A proline set among leucines and an isoleucine marks the center of a largely hydrophobic site on the target, a lipocalin/cytosolic fatty-acid binding domain-containing protein from Prymnesiophyceae.

Target sequence: MLSALLALPAWNPGHDACPTVTTVGSADFSLAEWVRKSWFIQEQQVLDFQPVTSNYCVAATYNLEGKTVPFFKGKVATVYNYANNDQVNGPLTNAKNMTLCARAVNTTDSSRLAVAPCLLPNILAGPYWILGIGKAADGSYDWAVVIGGQPDVKWEDGCTTKESGVNNAGLWLFSRKPVASPEAIGKMHALLKAKGIARSRLHKVEQEGCTYHGFNMK

The binder is a 90-residue, three-helix minibinder that meets this site with its second and third helices.

Starting sequence: SVKELKKEFKRLIEEFKEAFEELIRKASPYLTGEELEELIKKYKRDTKELEEFLEDFDEYGKKYGEAALKLFIKLLKELIEIPREKIKEG

In silico complex, binder last:
Amino acid sequence: MLSALLALPAWNPGHDACPTVTTVGSADFSLAEWVRKSWFIQEQQVLDFQPVTSNYCVAATYNLEGKTVPFFKGKVATVYNYANNDQVNGPLTNAKNMTLCARAVNTTDSSRLAVAPCLLPNILAGPYWILGIGKAADGSYDWAVVIGGQPDVKWEDGCTTKESGVNNAGLWLFSRKPVASPEAIGKMHALLKAKGIARSRLHKVEQEGCTYHGFNMK
Amino acid sequence: SVKELKKEFKRLIEEFKEAFEELIRKASPYLTGEELEELIKKYKRDTKELEEFLEDFDEYGKKYGEAALKLFIKLLKELIEIPREKIKEG
Repeated sequence: MLSALLALPAWNPGHDACPTVTTVGSADFSLAEWVRKSWFIQEQQVLDFQPVTSNYCVAATYNLEGKTVPFFKGKVATVYNYANNDQVNGPLTNAKNMTLCARAVNTTDSSRLAVAPCLLPNILAGPYWILGIGKAADGSYDWAVVIGGQPDVKWEDGCTTKESGVNNAGLWLFSRKPVASPEAIGKMHALLKAKGIARSRLHKVEQEGCTYHGFNMK
Repeated sequence: SVKELKKEFKRLIEEFKEAFEELIRKASPYLTGEELEELIKKYKRDTKELEEFLEDFDEYGKKYGEAALKLFIKLLKELIEIPREKIKEG
């Protein structure tokens, strides 16, 4: 990441309650393991494209299938999102218009990705950062926390991301299991607290009883 | 129409250029020569890529519809606010 945009001295005044967030970092992030299995969203913030009425059976599958995006030679993972509207196993969302691509845009921190439809250049992609990962006993990923950029909105006793747009917007709690264990949820909440990130705008996603019909689960 | 949306996207590219140029001007006293050079390289790359993306706007309108073009406009409007917000914070 070029320091000129993130480290400008004039950029820091007056935002004293929202410290710069840290991510997992390249040494502790494997894109190969990230894409190996599907992820099931346990909690997420409202965004323009994910209202609370779509917080049913929410999942994502990533693939390393050689897809390219304009003007970029780095690694790209396709993102296939799934959700139901209105109830568990309700109607599918209309999210199939364009395939999304997660781009490994940061050469010094592979855990700082960017997401946009695959036809768009990276300049129009929103940040998609891996804040933390929990591992199962066998070393595979079990849970993760994803954030849509720097949490620069003061909220209650912490900071969080915007609930609209794609820049510094969104917060997601991921599990490899459709319903995360209480222990995994507790660890994700503790990670947010340790990083000063408010979680009170997170909404629970209903995953119990989901069939995931039509989802390309891995 | 696709023609009107393309014209609006082109206008927003110019607005982005102006906002980024102002960021460069206001930030330059606080940057090393290397940092400034990298910021200018980013400006040139980003604007060139947006202009090249625009060349295919008619094709995208035909393939994905006007709703997709409106999304692209919304994304560029958000992009314009990044340098403006950094200037206001400084």

All structures and binding effects described here are inferred by computation, not observed in experiments. Each variant carries edits to the binder and is compared with the template, the best design up to that point.

Phe72Trp is expected to reduce affinity. In the starting design, Phe72 on helix 3 lies against target Met98, Leu119 and Leu120. Tryptophan keeps the leucines but loses Met98, as does binder Ala68, while binder Phe53 picks up target Leu119. The larger ring may fit this space less well.

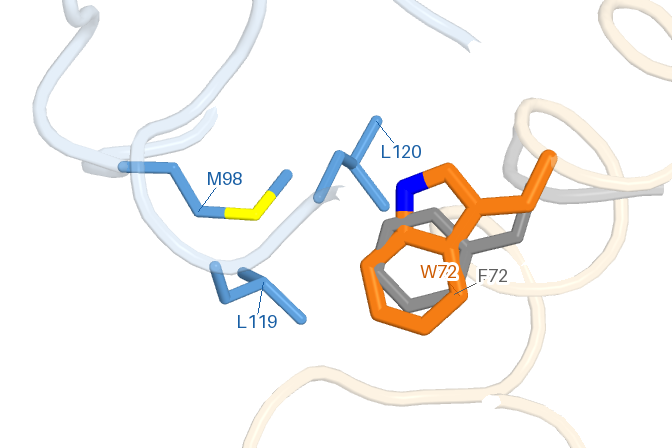
Phe72Trp beside target Met98, Leu119 and Leu120, with the old side chain in gray, the new in orange and target residues in blue. Only one of the repeated predictions is pictured each time, with dashes for its possible hydrogen bonds; some don't hold up in repeat predictions, and the text doesn't count them.

Phe53Met gives a large predicted loss. The template's Phe53, on helix 2, rests on target Leu120 and Pro121, whereas the methionine variant cannot be placed reliably on the target. Aromatic rings stack well against proline, and a flexible chain, though hydrophobic, probably cannot replace that flat face.

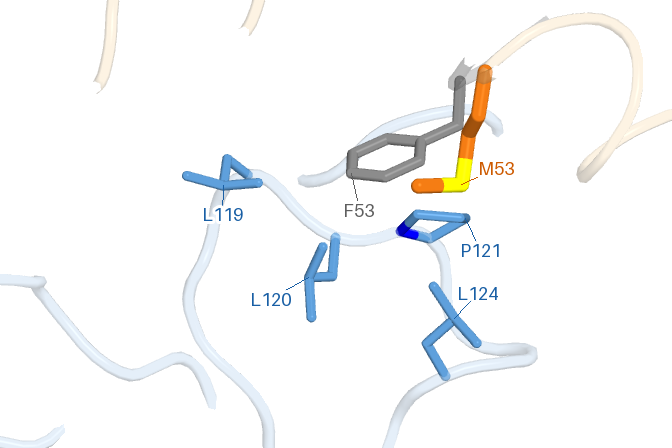
Phe53Met with target Leu119, Leu120, Pro121 and Leu124.

Asp46Val/Phe53Tyr/Gly90Leu is computed to be strongly unfavorable. In the template, Asp46 touches target Ile123, and the terminal Gly90 only grazes target Trp11 and Pro13. The variant has no dependable bound structure. Tyrosine keeps the ring at position 53 but may bury a hydroxyl among nonpolar groups, although its effect cannot be separated from those of the other edits.

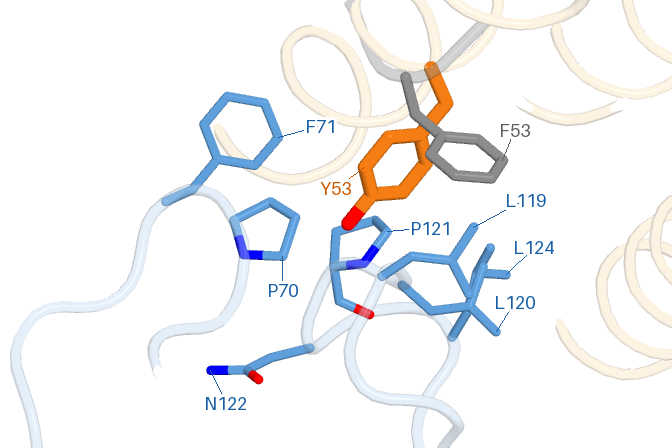
Phe53Tyr, overlaid on the template's pose, with target Phe71, Leu120, Pro121 and their neighbors.

By the model, Leu31Phe/Phe72Met is far less likely to bind. Binder Leu31 sits in a loop with no consistent target contact, while Phe72 covers the patch around target Met98. No convincing complex emerges for the variant, so the cause could be altered packing at that patch, a disturbance of the binder's own fold, or both.

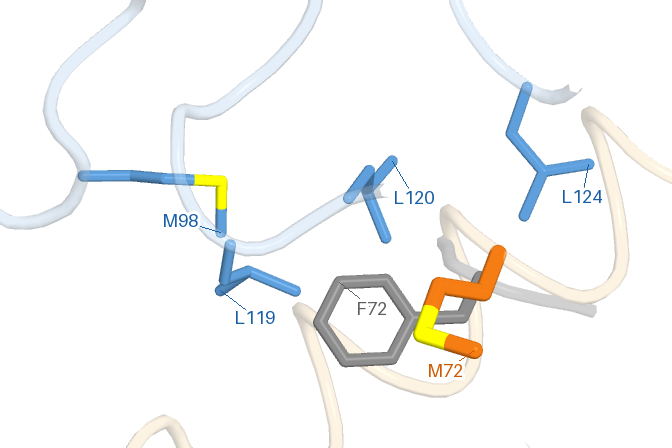
Phe72Met with target Met98, Leu119, Leu120 and Leu124.

Phe53Val/Phe72Arg/Leu79Phe is predicted to bind much more weakly. It removes the ring over target Pro121, brings a charge toward target Leu119 and Leu120, and enlarges the helix 3 residue that meets target Ile123. Any of these could disrupt hydrophobic packing, and the variant's position is too uncertain to tell which does.

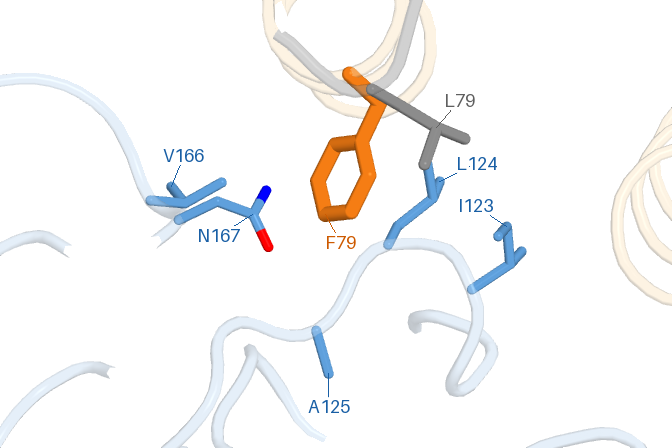
Leu79Phe with target Ile123, Leu124, Ala125, Val166 and Asn167.

Phe9Ser/Glu78Leu is expected to reduce affinity sharply. Binder Glu78 lies near the like-charged target Asp48, but it also contacts target Gly165 and hydrogen bonds to the backbone of target Val166. Leucine removes the charge together with the side chain's capacity for hydrogen bonding. Binder Phe9, on helix 1, scarcely reaches target Leu124 and may chiefly support the helical bundle. The variant lacks a well-defined binding mode, and neither edit can be singled out.

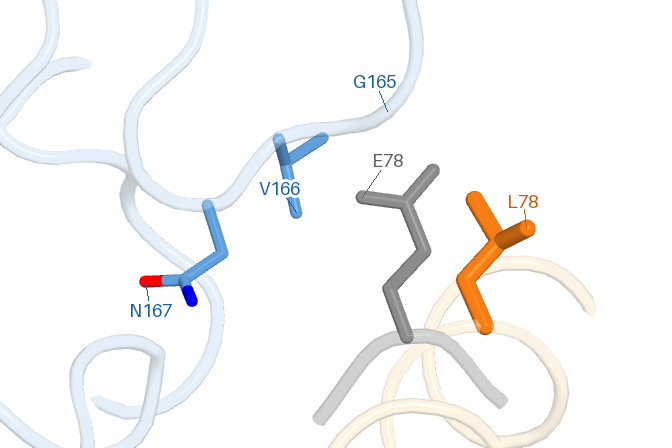
Glu78Leu with target Gly165, Val166 and Asn167.

Leu79Lys gives a predicted gain and becomes the template. Where leucine touches target Ile123, lysine runs along target Leu124 and Asn167, hydrogen bonding to Asn167 and to the backbone of target Ala125. Its hydrocarbon stem and terminal amine appear to suit this border between nonpolar and polar surface. Binder Phe16 and Phe53 also gain contact with target Ile123 and Leu124, respectively, while binder Phe72 leaves target Met98.

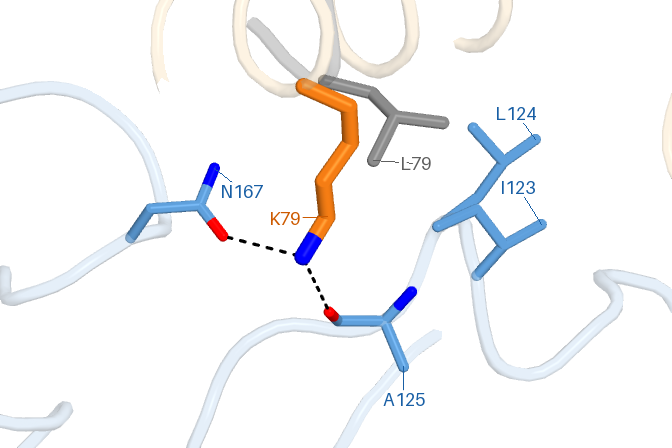
Leu79Lys with target Ile123, Leu124, Ala125 and Asn167.

For Phe9Met/Lys79Ser, the computed effect is highly unfavorable. Serine is probably too short to reproduce the lysine's packing and its hydrogen bonds to target Ala125 and Asn167, and methionine at position 9 may unsettle the binder's core. With no trustworthy complex to inspect, their shares remain unresolved.

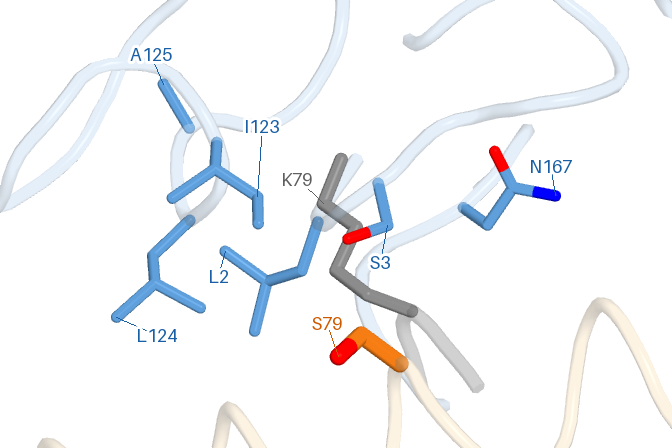
Lys79Ser with target residues including Leu124, Ala125 and Asn167.

Glu89Lys/Gly90Ile is expected to enhance affinity, and both edits are carried forward. At the binder's C-terminus, Glu89 brushes target Gly14, whereas Lys89 lightly touches target Asn12, Pro13, His15 and Asp152. Neither residue at position 90 holds a stable contact. Elsewhere, binder Glu49 gains packing against target Pro121, binder Leu23 leaves target Trp11, and binder Glu78 loses a hydrogen bond to target Asn167. Attraction to target Asp152 may help, but the contacts do not clearly explain the result.

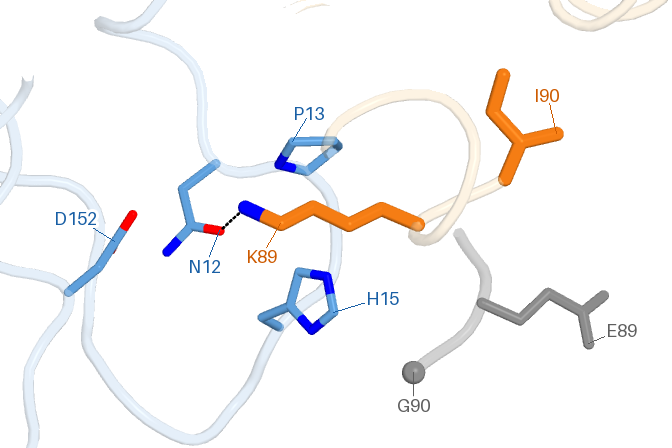
Glu89Lys/Gly90Ile, with the old binder overlaid on the new pose, beside target Asn12, Pro13, His15 and Asp152.

Glu38Met/Glu52Gln/Lys86Met leaves predicted affinity about the same and is not retained. On helix 2, Met38 rests on target Leu5, where glutamate only skims target Leu2, and Gln52 preserves the contact with target Phe71. On helix 3, Met86 gives up the lysine's contact with target Leu8. These peripheral changes may cancel or may each matter little.

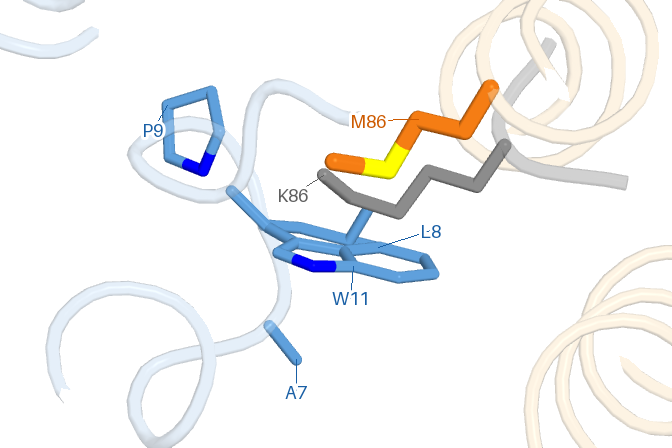
Lys86Met with target Ala7, Leu8, Pro9 and Trp11.

Tyr60Val is computed to be roughly neutral, so the template stands. Valine keeps this helix 2 position against target Leu119, and binder Ala68 gains contact with target Met98. A large aromatic side chain seems unnecessary here.

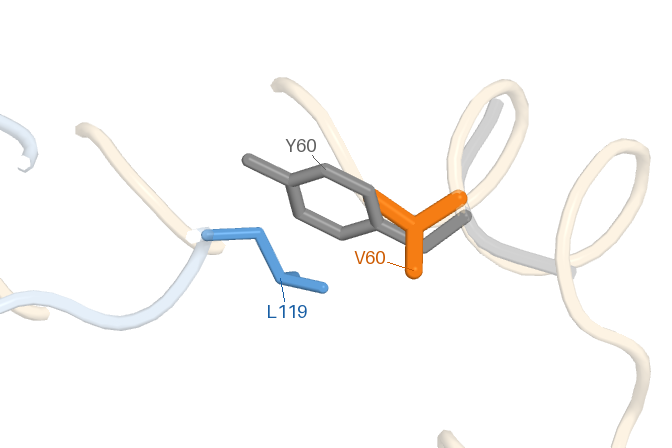
Tyr60Val with target Leu119.

Glu52Leu/Tyr60Thr/Phe72Ala is predicted to bind more tightly and becomes the template. Leu52 keeps the contact with target Phe71, now offering that ring a nonpolar partner. Thr60 and Ala72 largely relinquish the packing that their aromatic predecessors make around target Leu119 and Leu120. The binder shifts, its Glu49 gaining a hydrogen bond to the backbone of target Asn122 as its Phe53 loses target Leu124. Smaller side chains may let the helices settle differently, though no single edit can be credited.

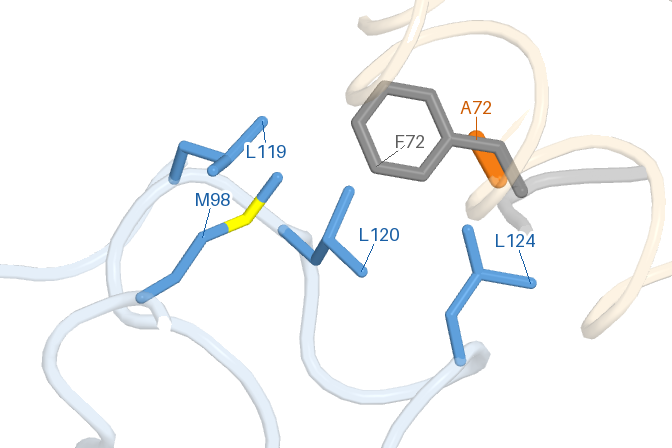
Phe72Ala with target Met98, Leu119, Leu120 and Leu124.

Phe53Ile/Leu75Ile/Glu78Val produces a large predicted loss. Ile53 keeps target Pro121 but trades target Leu120 for Phe71, and Ile75 keeps target Leu124 but loses Val166. Val78 touches target Val166 without the glutamate's backbone hydrogen bond. The binder moves, and although its Lys86 reaches target Leu5, its Glu49 loses the bond to target Asn122 and its Lys79 disengages from target Asn167. These beta-branched residues may suit both the helices and the target surface poorly.

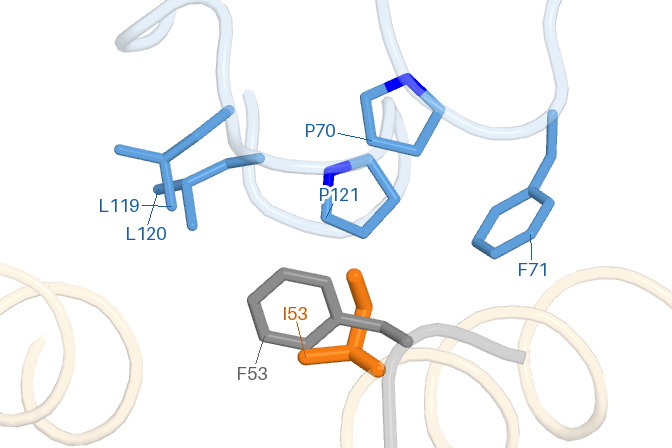
Phe53Ile with target Pro70, Phe71, Leu119, Leu120 and Pro121.

Phe9Asn/Asp46Ser/Phe53Gly is much less likely to bind, by the model. Glycine leaves no side chain to cover target Leu120 and Pro121, serine shortens the residue facing target Ile123, and asparagine makes a probable core position polar. No credible bound arrangement results, plausibly because both interface and fold suffer.

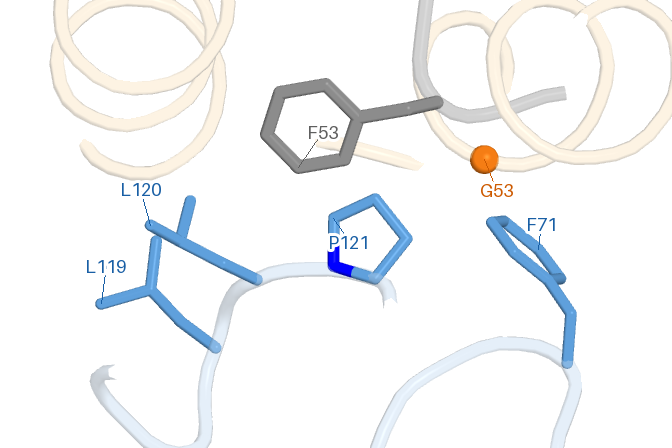
Phe53Gly, overlaid on the template's pose, with target Phe71, Leu119, Leu120 and Pro121.

Lys79Leu brings no appreciable predicted change, and the template keeps lysine. Leucine returns to target Ile123 and forfeits the lysine's contacts with target Leu124, Ala125 and Asn167. Binder Phe16 and Leu76 lose target Ile123 and Leu124, respectively. However, binder Glu78 now lies against target Val166 and hydrogen bonds to target Asn167, including its backbone. This compensation may explain why lysine's earlier advantage does not recur in this background.

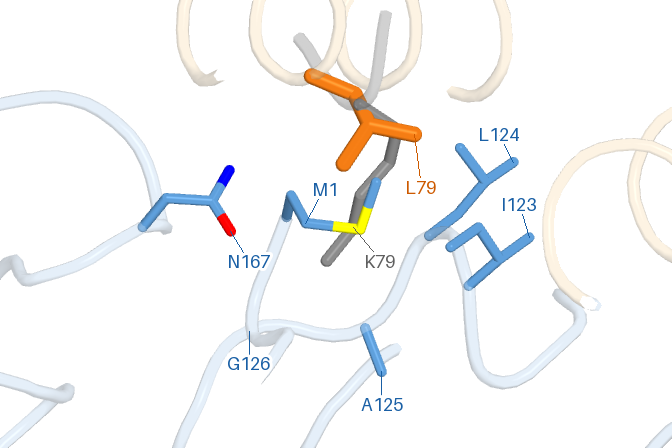
Lys79Leu with target residues including Ile123, Leu124, Ala125 and Asn167.

The best design overall carries Glu52Leu/Tyr60Thr/Phe72Ala/Leu79Lys/Glu89Lys/Gly90Ile. It is predicted to bind far more tightly than the starting design, and its interface is modelled with confidence.

Final sequence: SVKELKKEFKRLIEEFKEAFEELIRKASPYLTGEELEELIKKYKRDTKELELFLEDFDETGKKYGEAALKLAIKLLKEKIEIPREKIKKI

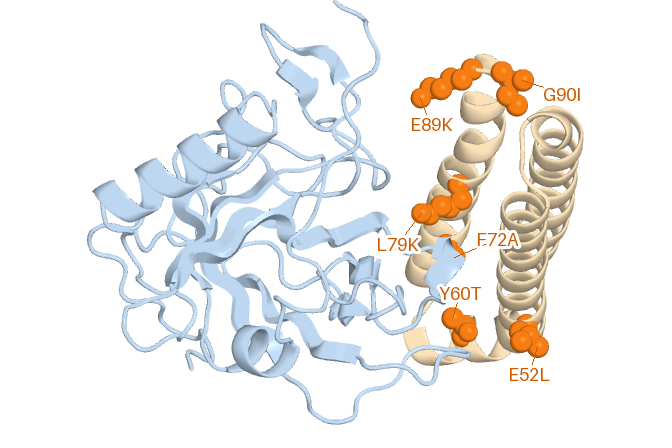
The final complex, with the target in pale blue, the binder in pale orange and side chains that differ from the start as orange spheres.

The predictions favor a binder that covers the target's hydrophobic stretch from Leu119 to Leu124 and forms hydrogen bonds along its margins. Phenylalanine is preferred at binder position 53, over target Leu120 and Pro121. Every variant that replaces it fares much worse in the model, although only methionine is tested alone. Binder Phe16, Leu50, Leu75 and Leu76 supply nonpolar packing around target Ile123 and Leu124, and binder Leu52 meets target Phe71. The hydrogen bonds come from long polar residues: binder Glu49 to the backbone of target Asn122 and Ile123, binder Glu78 to the backbone of target Val166, and binder Lys79 to target Ala125 and Asn167. Leucine at position 79 does about as well in the final background.

Binder positions 60 and 72 need not be large, since threonine and alanine are favored there in combination with Leu52, and Lys89 with Ile90 is favored at the C-terminus. The predictions argue against tryptophan at position 72, against replacing Phe53 and, less certainly because the edits come in groups, against removing binder Phe9, shortening Lys79 to serine or making Glu78 nonpolar.